The binder covers a patch of loops, strands and short helical stretches on a pyridoxamine 5'-phosphate oxidase N-terminal domain-containing protein from the Terrabacteria group. In one part of this surface, a polar loop leads into a helix bearing a tyrosine, a lysine and an arginine. In another, a helix with aromatic and basic side chains ends in a pair of glycines.

Target sequence: MAGQSPAIPAASEAGSVSVDPRAAELLSRTIIGQLGLIGLDGYPRVLPVWFEYRDGEVLIASQPNTYKGRALARNGNASLSVSTIERPYHIATVVGDATVERLPEPARIEFITAIAHRYLGDEGGSEYLVRWSKGGHPGDGELIRLRPRSVNFYLS

The starting design, a 66-residue minibinder: MFKNLYNEEEYQEFLEYIAKKFKKAGFKTAEEVIEFMIEYYPMDYDLDLIIITSERFKKELEELLK

Both the structures and the verdicts on binding come from computation, not measurement. Each trial mutates the best design so far, called the parent, and is compared with it.

## Trial 1: Y41R/L47R

The Y41R/L47R variant is predicted to associate with the target far less readily than the parent. Both positions lie in the binder's second helix. Y41 rests against target Q63 and W132 and hydrogen-bonds to the W132 backbone, while binder L47 meets target R45, L47 and Y67. With the arginines, no reliable bound arrangement emerges. Extra positive charge may suit this already basic surface poorly.

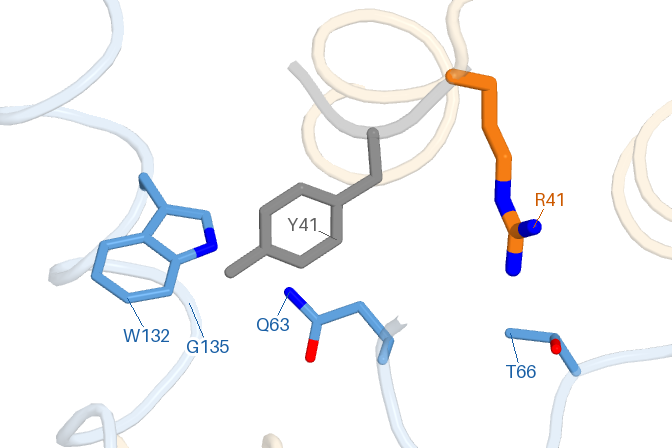
Y41R overlaid on the parent's pose, with the old side chain gray, the new one orange, and target Q63, T66, W132 and G135 blue. Here and below, any dashes link polar atoms that lie close in one sampled model; the description keeps to bonds found in a majority of the models.

## Trial 2: F27D/Y41L

By the model's reckoning, F27D/Y41L is a much weaker binder than the parent. Binder F27, in the loop between the first two helices, normally lies against target G135. The variant gives up that ring along with Y41's ring and hydroxyl, and the model cannot place it with confidence. Either mutation could be responsible.

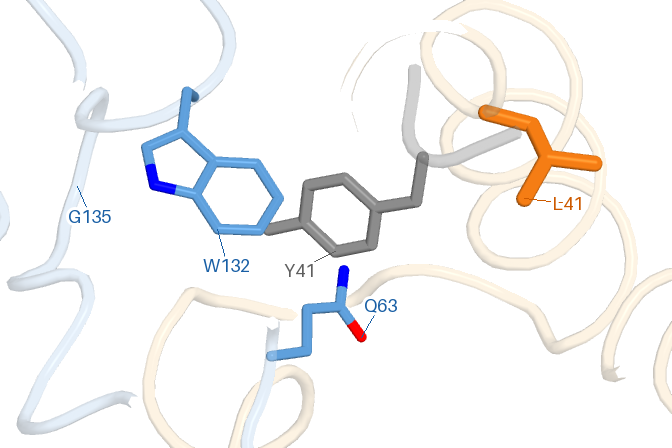
Y41L beside target Q63, W132 and G135.

## Trial 3: L47F

Swap in L47F and the design ends up a weaker predicted binder. The binder's leucine fits against target R45, L47 and Y67, whereas the phenylalanine variant has no dependable pose. Both side chains are hydrophobic, so the likely trouble is the size or shape of the rigid ring.

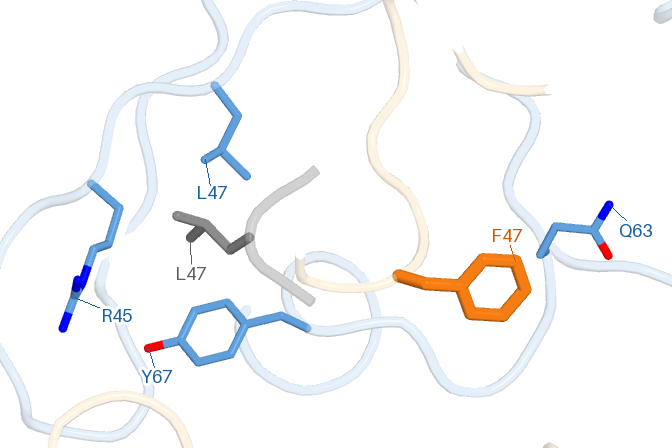
Binder L47F overlaid on the parent's pose, with target R45, L47, Q63 and Y67.

## Trial 4: Y6E

Given Y6E, the model expects greatly diminished binding. Y6, in the binder's opening loop, nestles against target L40, Y67 and R70 and hydrogen-bonds to the Y67 backbone. Glutamate might seem a natural partner for R70, but the variant finds no convincing placement. The site appears to need the tyrosine's broad ring, its hydrogen bond, or both.

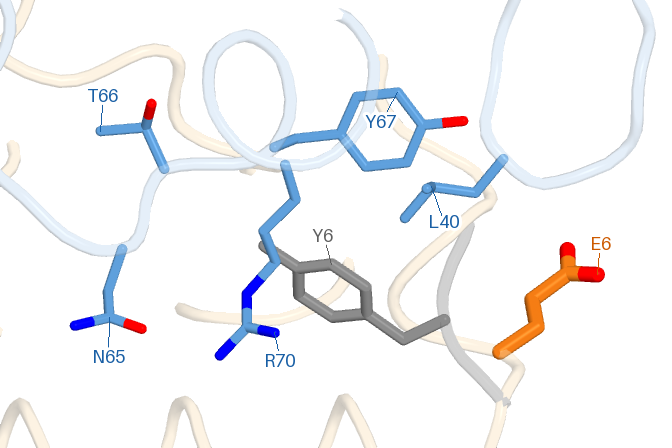
Y6E overlaid on the parent's pose, near target L40, Y67 and R70.

## Trial 5: E10K/D48M

Under E10K/D48M, predicted affinity goes down sharply. E10, in the binder's first helix, only grazes target L40, R70 and R74. D48, in the second, sits against target T66 and Y67 and hydrogen-bonds to the Y67 backbone. Methionine is a poor substitute for that bond, and lysine brings positive charge toward arginines. With the variant's pose uncertain, both explanations remain open.

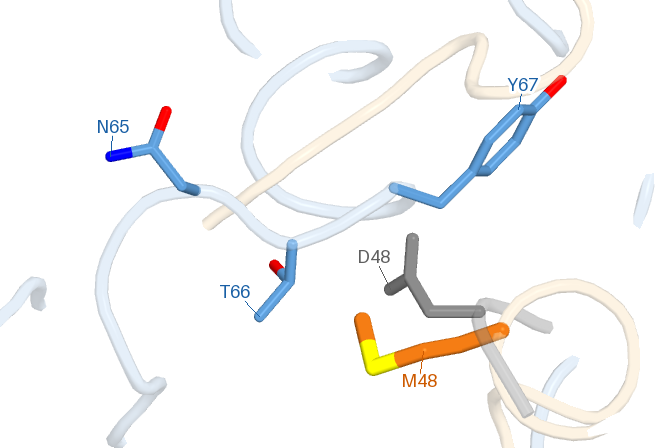
D48M overlaid on the parent's pose, beside target N65, T66 and Y67.

## Trial 6: E31K/L47A

The computed effect of E31K/L47A is improved target engagement, and this variant becomes the parent. Binder position 31, in the second helix, makes no lasting contact before or after. Alanine at 47 keeps target L47 and Y67 but lets go of R45. Elsewhere, binder K21 gains a hydrogen bond to target Q63, and binder D48 loses touch with target T66. Alongside L47F, this suggests that a small side chain suits position 47, though E31K may contribute.

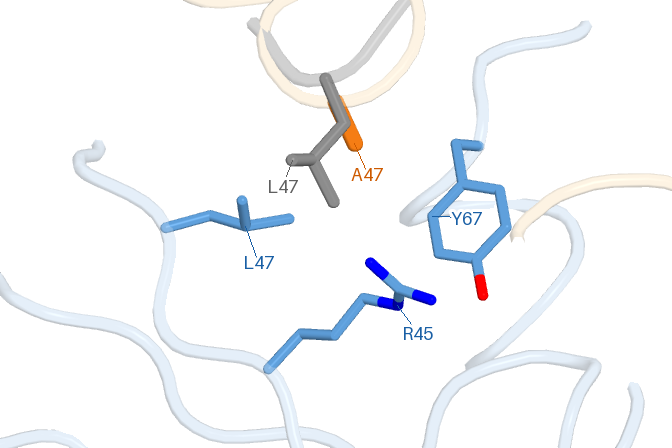
Binder L47A with target R45, L47 and Y67.

## Trial 7: F14L/I50P

With F14L/I50P, the binder is modelled to associate more readily than the parent, so both mutations carry forward. In the first helix, F14 brushes target N65, and leucine brushes N65 and R70. Position 50, in the second helix, has no persistent target contact either way. Binder D48 regains target T66, while binder K21, F36 and D46 lose their respective contacts with target Q63, R131 and L47. These shifts do not readily explain the gain.

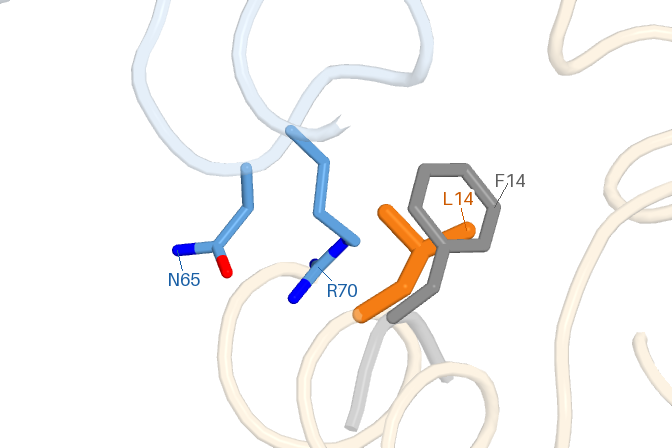
F14L near target N65 and R70.

## Trial 8: E10K/K21L

The model rates E10K/K21L a far weaker binder than the parent. In the parent's first helix, E10 now leans on target R70, and K21 hydrogen-bonds to the backbone of target G135. Leucine's side chain cannot make that bond, and lysine at 10 could repel R70. The variant has no trustworthy pose to show which matters more.

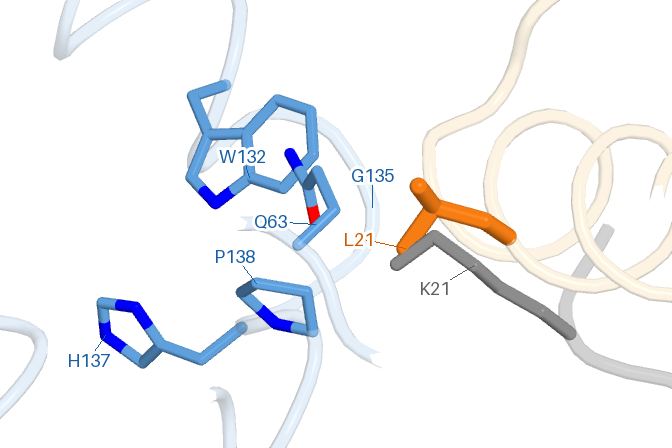
K21L among target Q63, W132, G135 and H137.

## Trial 9: Y17I/Y45L

Put in Y17I/Y45L and predicted binding ends up much weaker. Y17, on the binder's first helix, covers target P64 and N65. Y45, on the second, contacts target Q63 and T66 and hydrogen-bonds to the P64 backbone. The replacements leave the docking unresolved, perhaps because branched hydrocarbons offer this polar loop neither flat rings nor hydroxyls.

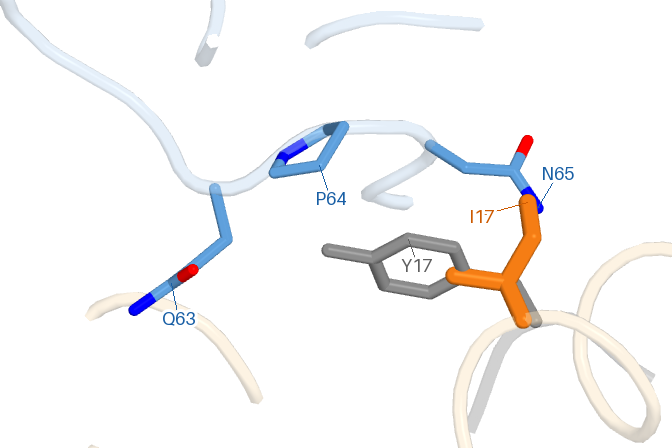
Y17I beside target Q63, P64 and N65.

## Trial 10: Y41H/D46T

With Y41H/D46T, the model expects diminished binding. Histidine only skims target Q63 and W132, losing the tyrosine's hydrogen bond. Farther along the second helix, threonine trades D46's salt bridge with target K68 for contact with target L47. Binder D44 picks up a salt bridge to K68, but binder M43 loses its backbone hydrogen bond to that lysine. Histidine's shorter reach is one plausible cause, and the rearrangement around K68 is another.

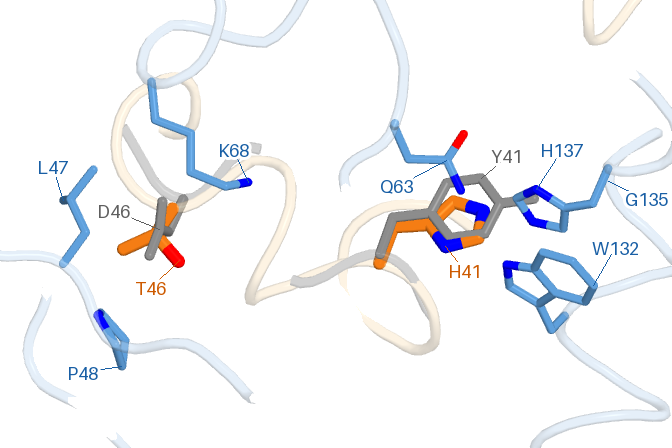
Y41H and D46T with target L47, Q63, K68 and W132.

## Trial 11: E10K/E13F

Under E10K/E13F, computed affinity falls steeply. Both glutamates face target R70 from the binder's first helix, with E10 resting against it and E13 forming a salt bridge. The mutations remove both negative charges and add a positive one, and no clear binding mode remains. Lost charge complementarity is the likely reason.

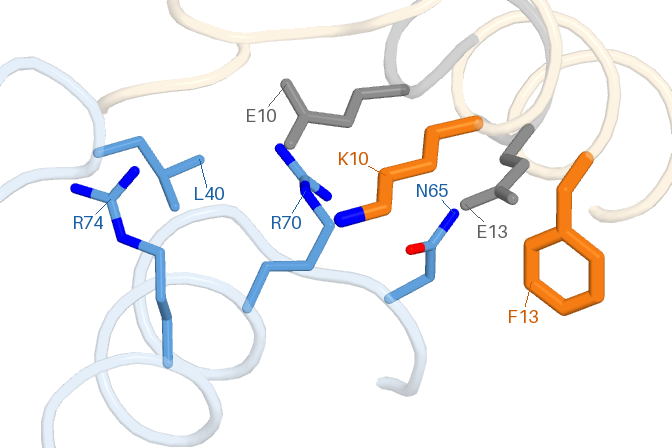
E10K and E13F near target L40, N65, R70 and R74.

## Trial 12: Y17F/Y41F

Y17F/Y41F reduces predicted target engagement relative to the parent. Each mutation removes only a hydroxyl, and both rings keep their partners: target P64 and N65 for F17, target Q63 and W132 for F41. What disappears is Y41's hydrogen bond to the W132 backbone. That bond is the leading suspect, although Y17F is not tested alone.

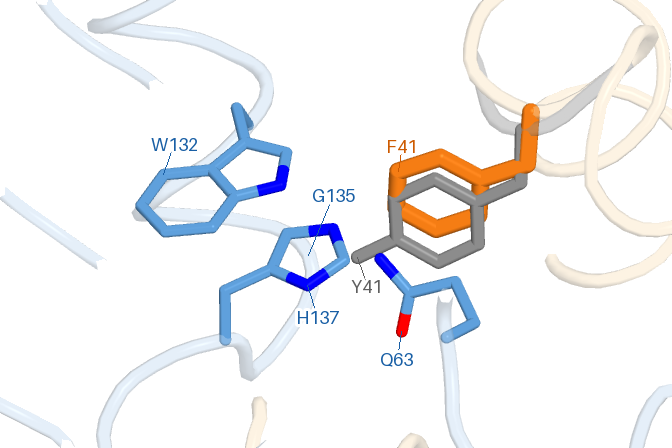
Y41F beside target Q63, W132, G135 and H137.

## Trial 13: Y40F/D48V

The Y40F/D48V variant is expected to associate far less readily than the parent. Y40, in the binder's second helix, lies against target R131, a contact phenylalanine could in principle keep. Valine, however, cannot reproduce binder D48's hydrogen bond to the backbone of target Y67. Chemistry points toward D48V, but the variant's placement is too uncertain to confirm it.

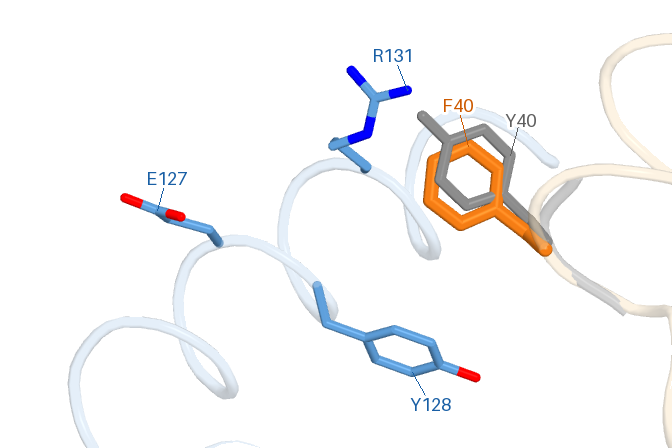
Y40F with target E127, Y128 and R131.

## Trial 14: D44H/Y45N

By the model's estimate, D44H/Y45N binds much more weakly than the parent. Binder D44 touches target Q63, hydrogen-bonds to its backbone, and uses its own backbone to bond with target K68. Next door, Y45 holds target Q63, P64 and T66. The variant has no well-defined pose, plausibly because losing an acid and a large ring together loosens the hold on this loop.

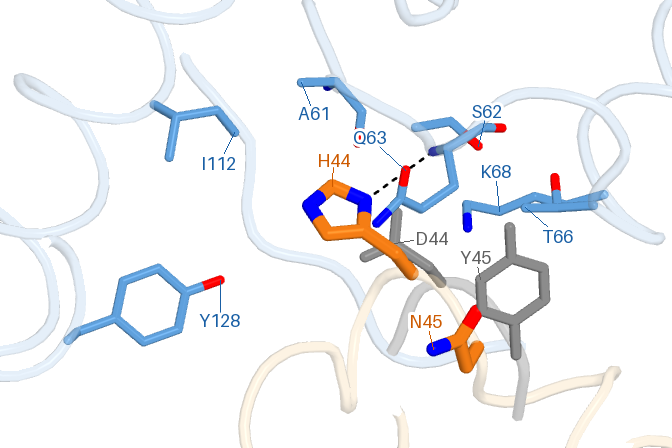
D44H and Y45N among target S62, Q63, T66 and K68.

## Trial 15: P42G

Swap in P42G and the design ends up a stronger predicted binder, becoming the new parent. Neither residue at this second-helix position steadily touches the target, but others shift. Binder F36 gains target R131 and W132, and the backbone of binder Y40 hydrogen-bonds to target Y128, while binder D46 loses its salt bridge to target K68. Replacing rigid proline with flexible glycine may let the nearby aromatics settle against the target's helix.

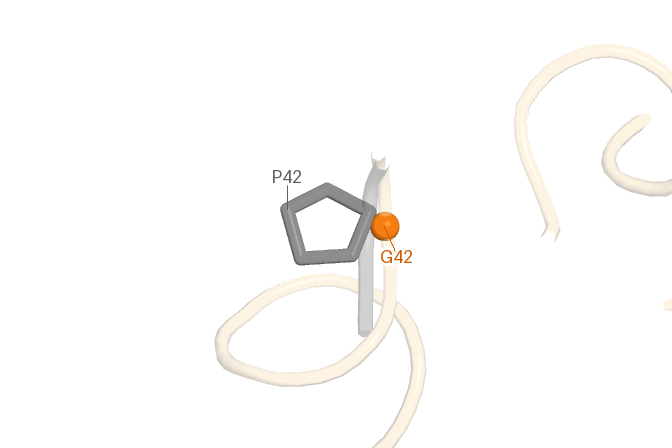
P42G, with no target residue close enough to be drawn.

## Trial 16: E10Q/D48S

Given E10Q/D48S, the model anticipates far poorer binding. Where binder E10 rests on target R70, glutamine makes only glancing contact with R70 and L40. Serine at 48 hardly reaches target Y67, losing both the hydrogen bond to its backbone and the contact with T66. Polarity alone seems insufficient at one or both positions.

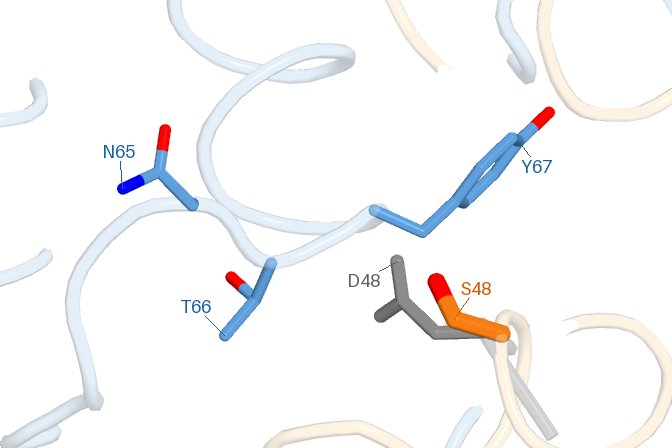
D48S beside target N65, T66 and Y67.

## Trial 17: E10R

Under E10R, modelled affinity goes down. The new arginine still contacts target R70, but now like charges sit close together. Binder Y6 also loses target L40 and R70 and its hydrogen bond to the Y67 backbone, while binder D46 gains contact with target L47. This lone mutation suggests that repulsion or bulk at position 10 can unsettle a neighboring anchor.

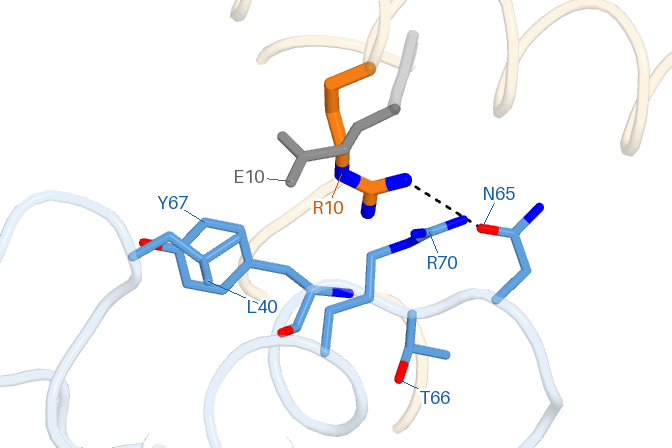
E10R near target L40, Y67 and R70.

## Trial 18: A25S/Y41Q

The predicted effect of A25S/Y41Q is reduced target engagement. In the first helix, serine turns A25's faint contact into a hydrogen bond to the backbone of target G136. Glutamine at 41 bonds to the backbone of target G135 but gives up Q63 and W132. Binder K21 moves from target G135 to Q63 and G136, and binder F36 loses target W132 and K134. The new hydrogen bonds apparently fail to repay the lost aromatic contacts.

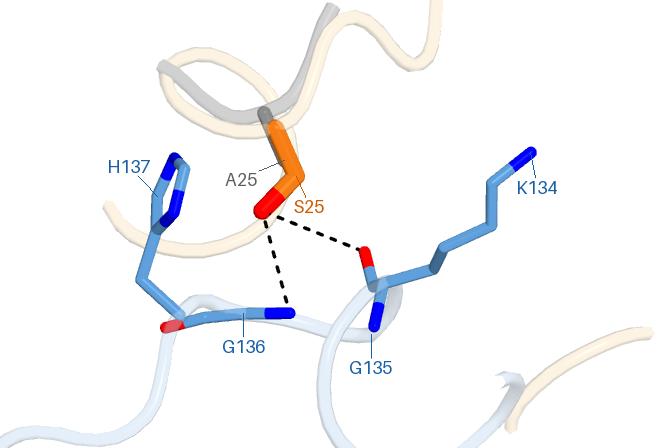
A25S with target K134, G135, G136 and H137.

## What this target wants

The best design overall comes from trial 15. It carries F14L/E31K/P42G/L47A/I50P, has a confidently modelled interface, and is predicted to bind far better than the start.

Final sequence: MFKNLYNEEEYQELLEYIAKKFKKAGFKTAKEVIEFMIEYYGMDYDADLPIITSERFKKELEELLK

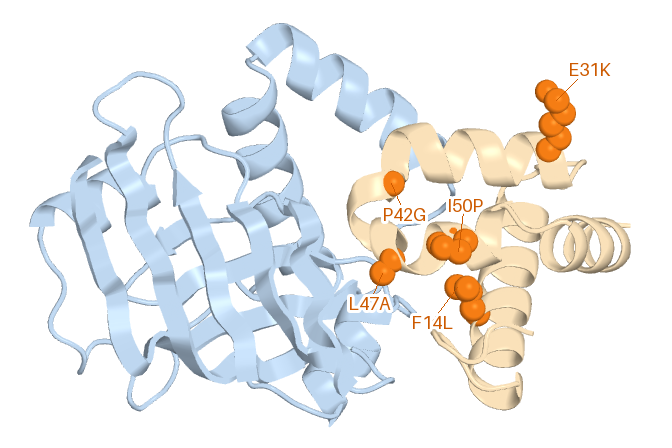
The whole final complex, with the target pale blue, the binder pale orange, and side chains that differ from the start as orange spheres.

The predictions favor tyrosines that combine ring packing with a hydrogen bond to the target's backbone: binder Y6 at target Y67, Y41 at W132, and Y45 at P64. Only Y6 is tested alone, but every variant that replaces Y41 or Y45 fares worse. Binder Y17 adds cover over target P64 and N65, while binder F22, F27, F36 and Y40 line the target helix from Y128 to G135. Binder M43, never mutated, lies against target P48, V49 and W50.

They also favor acids, with binder E10 and E13 facing target R70, D44 pairing with target K68, and D48 bonding to the backbone of target Y67. Small residues appear to suit two binder positions: glycine at 42 and, on less direct evidence, alanine at 47. L14, K31 and P50 arrive in paired mutations, so their individual value is unknown.

The changes to avoid, by these predictions, are positive charge at binder position 10, a bulky side chain at 47, loss of the aspartate at 48, and replacements that strip the interface tyrosines of their rings or their bonds to the target's backbone.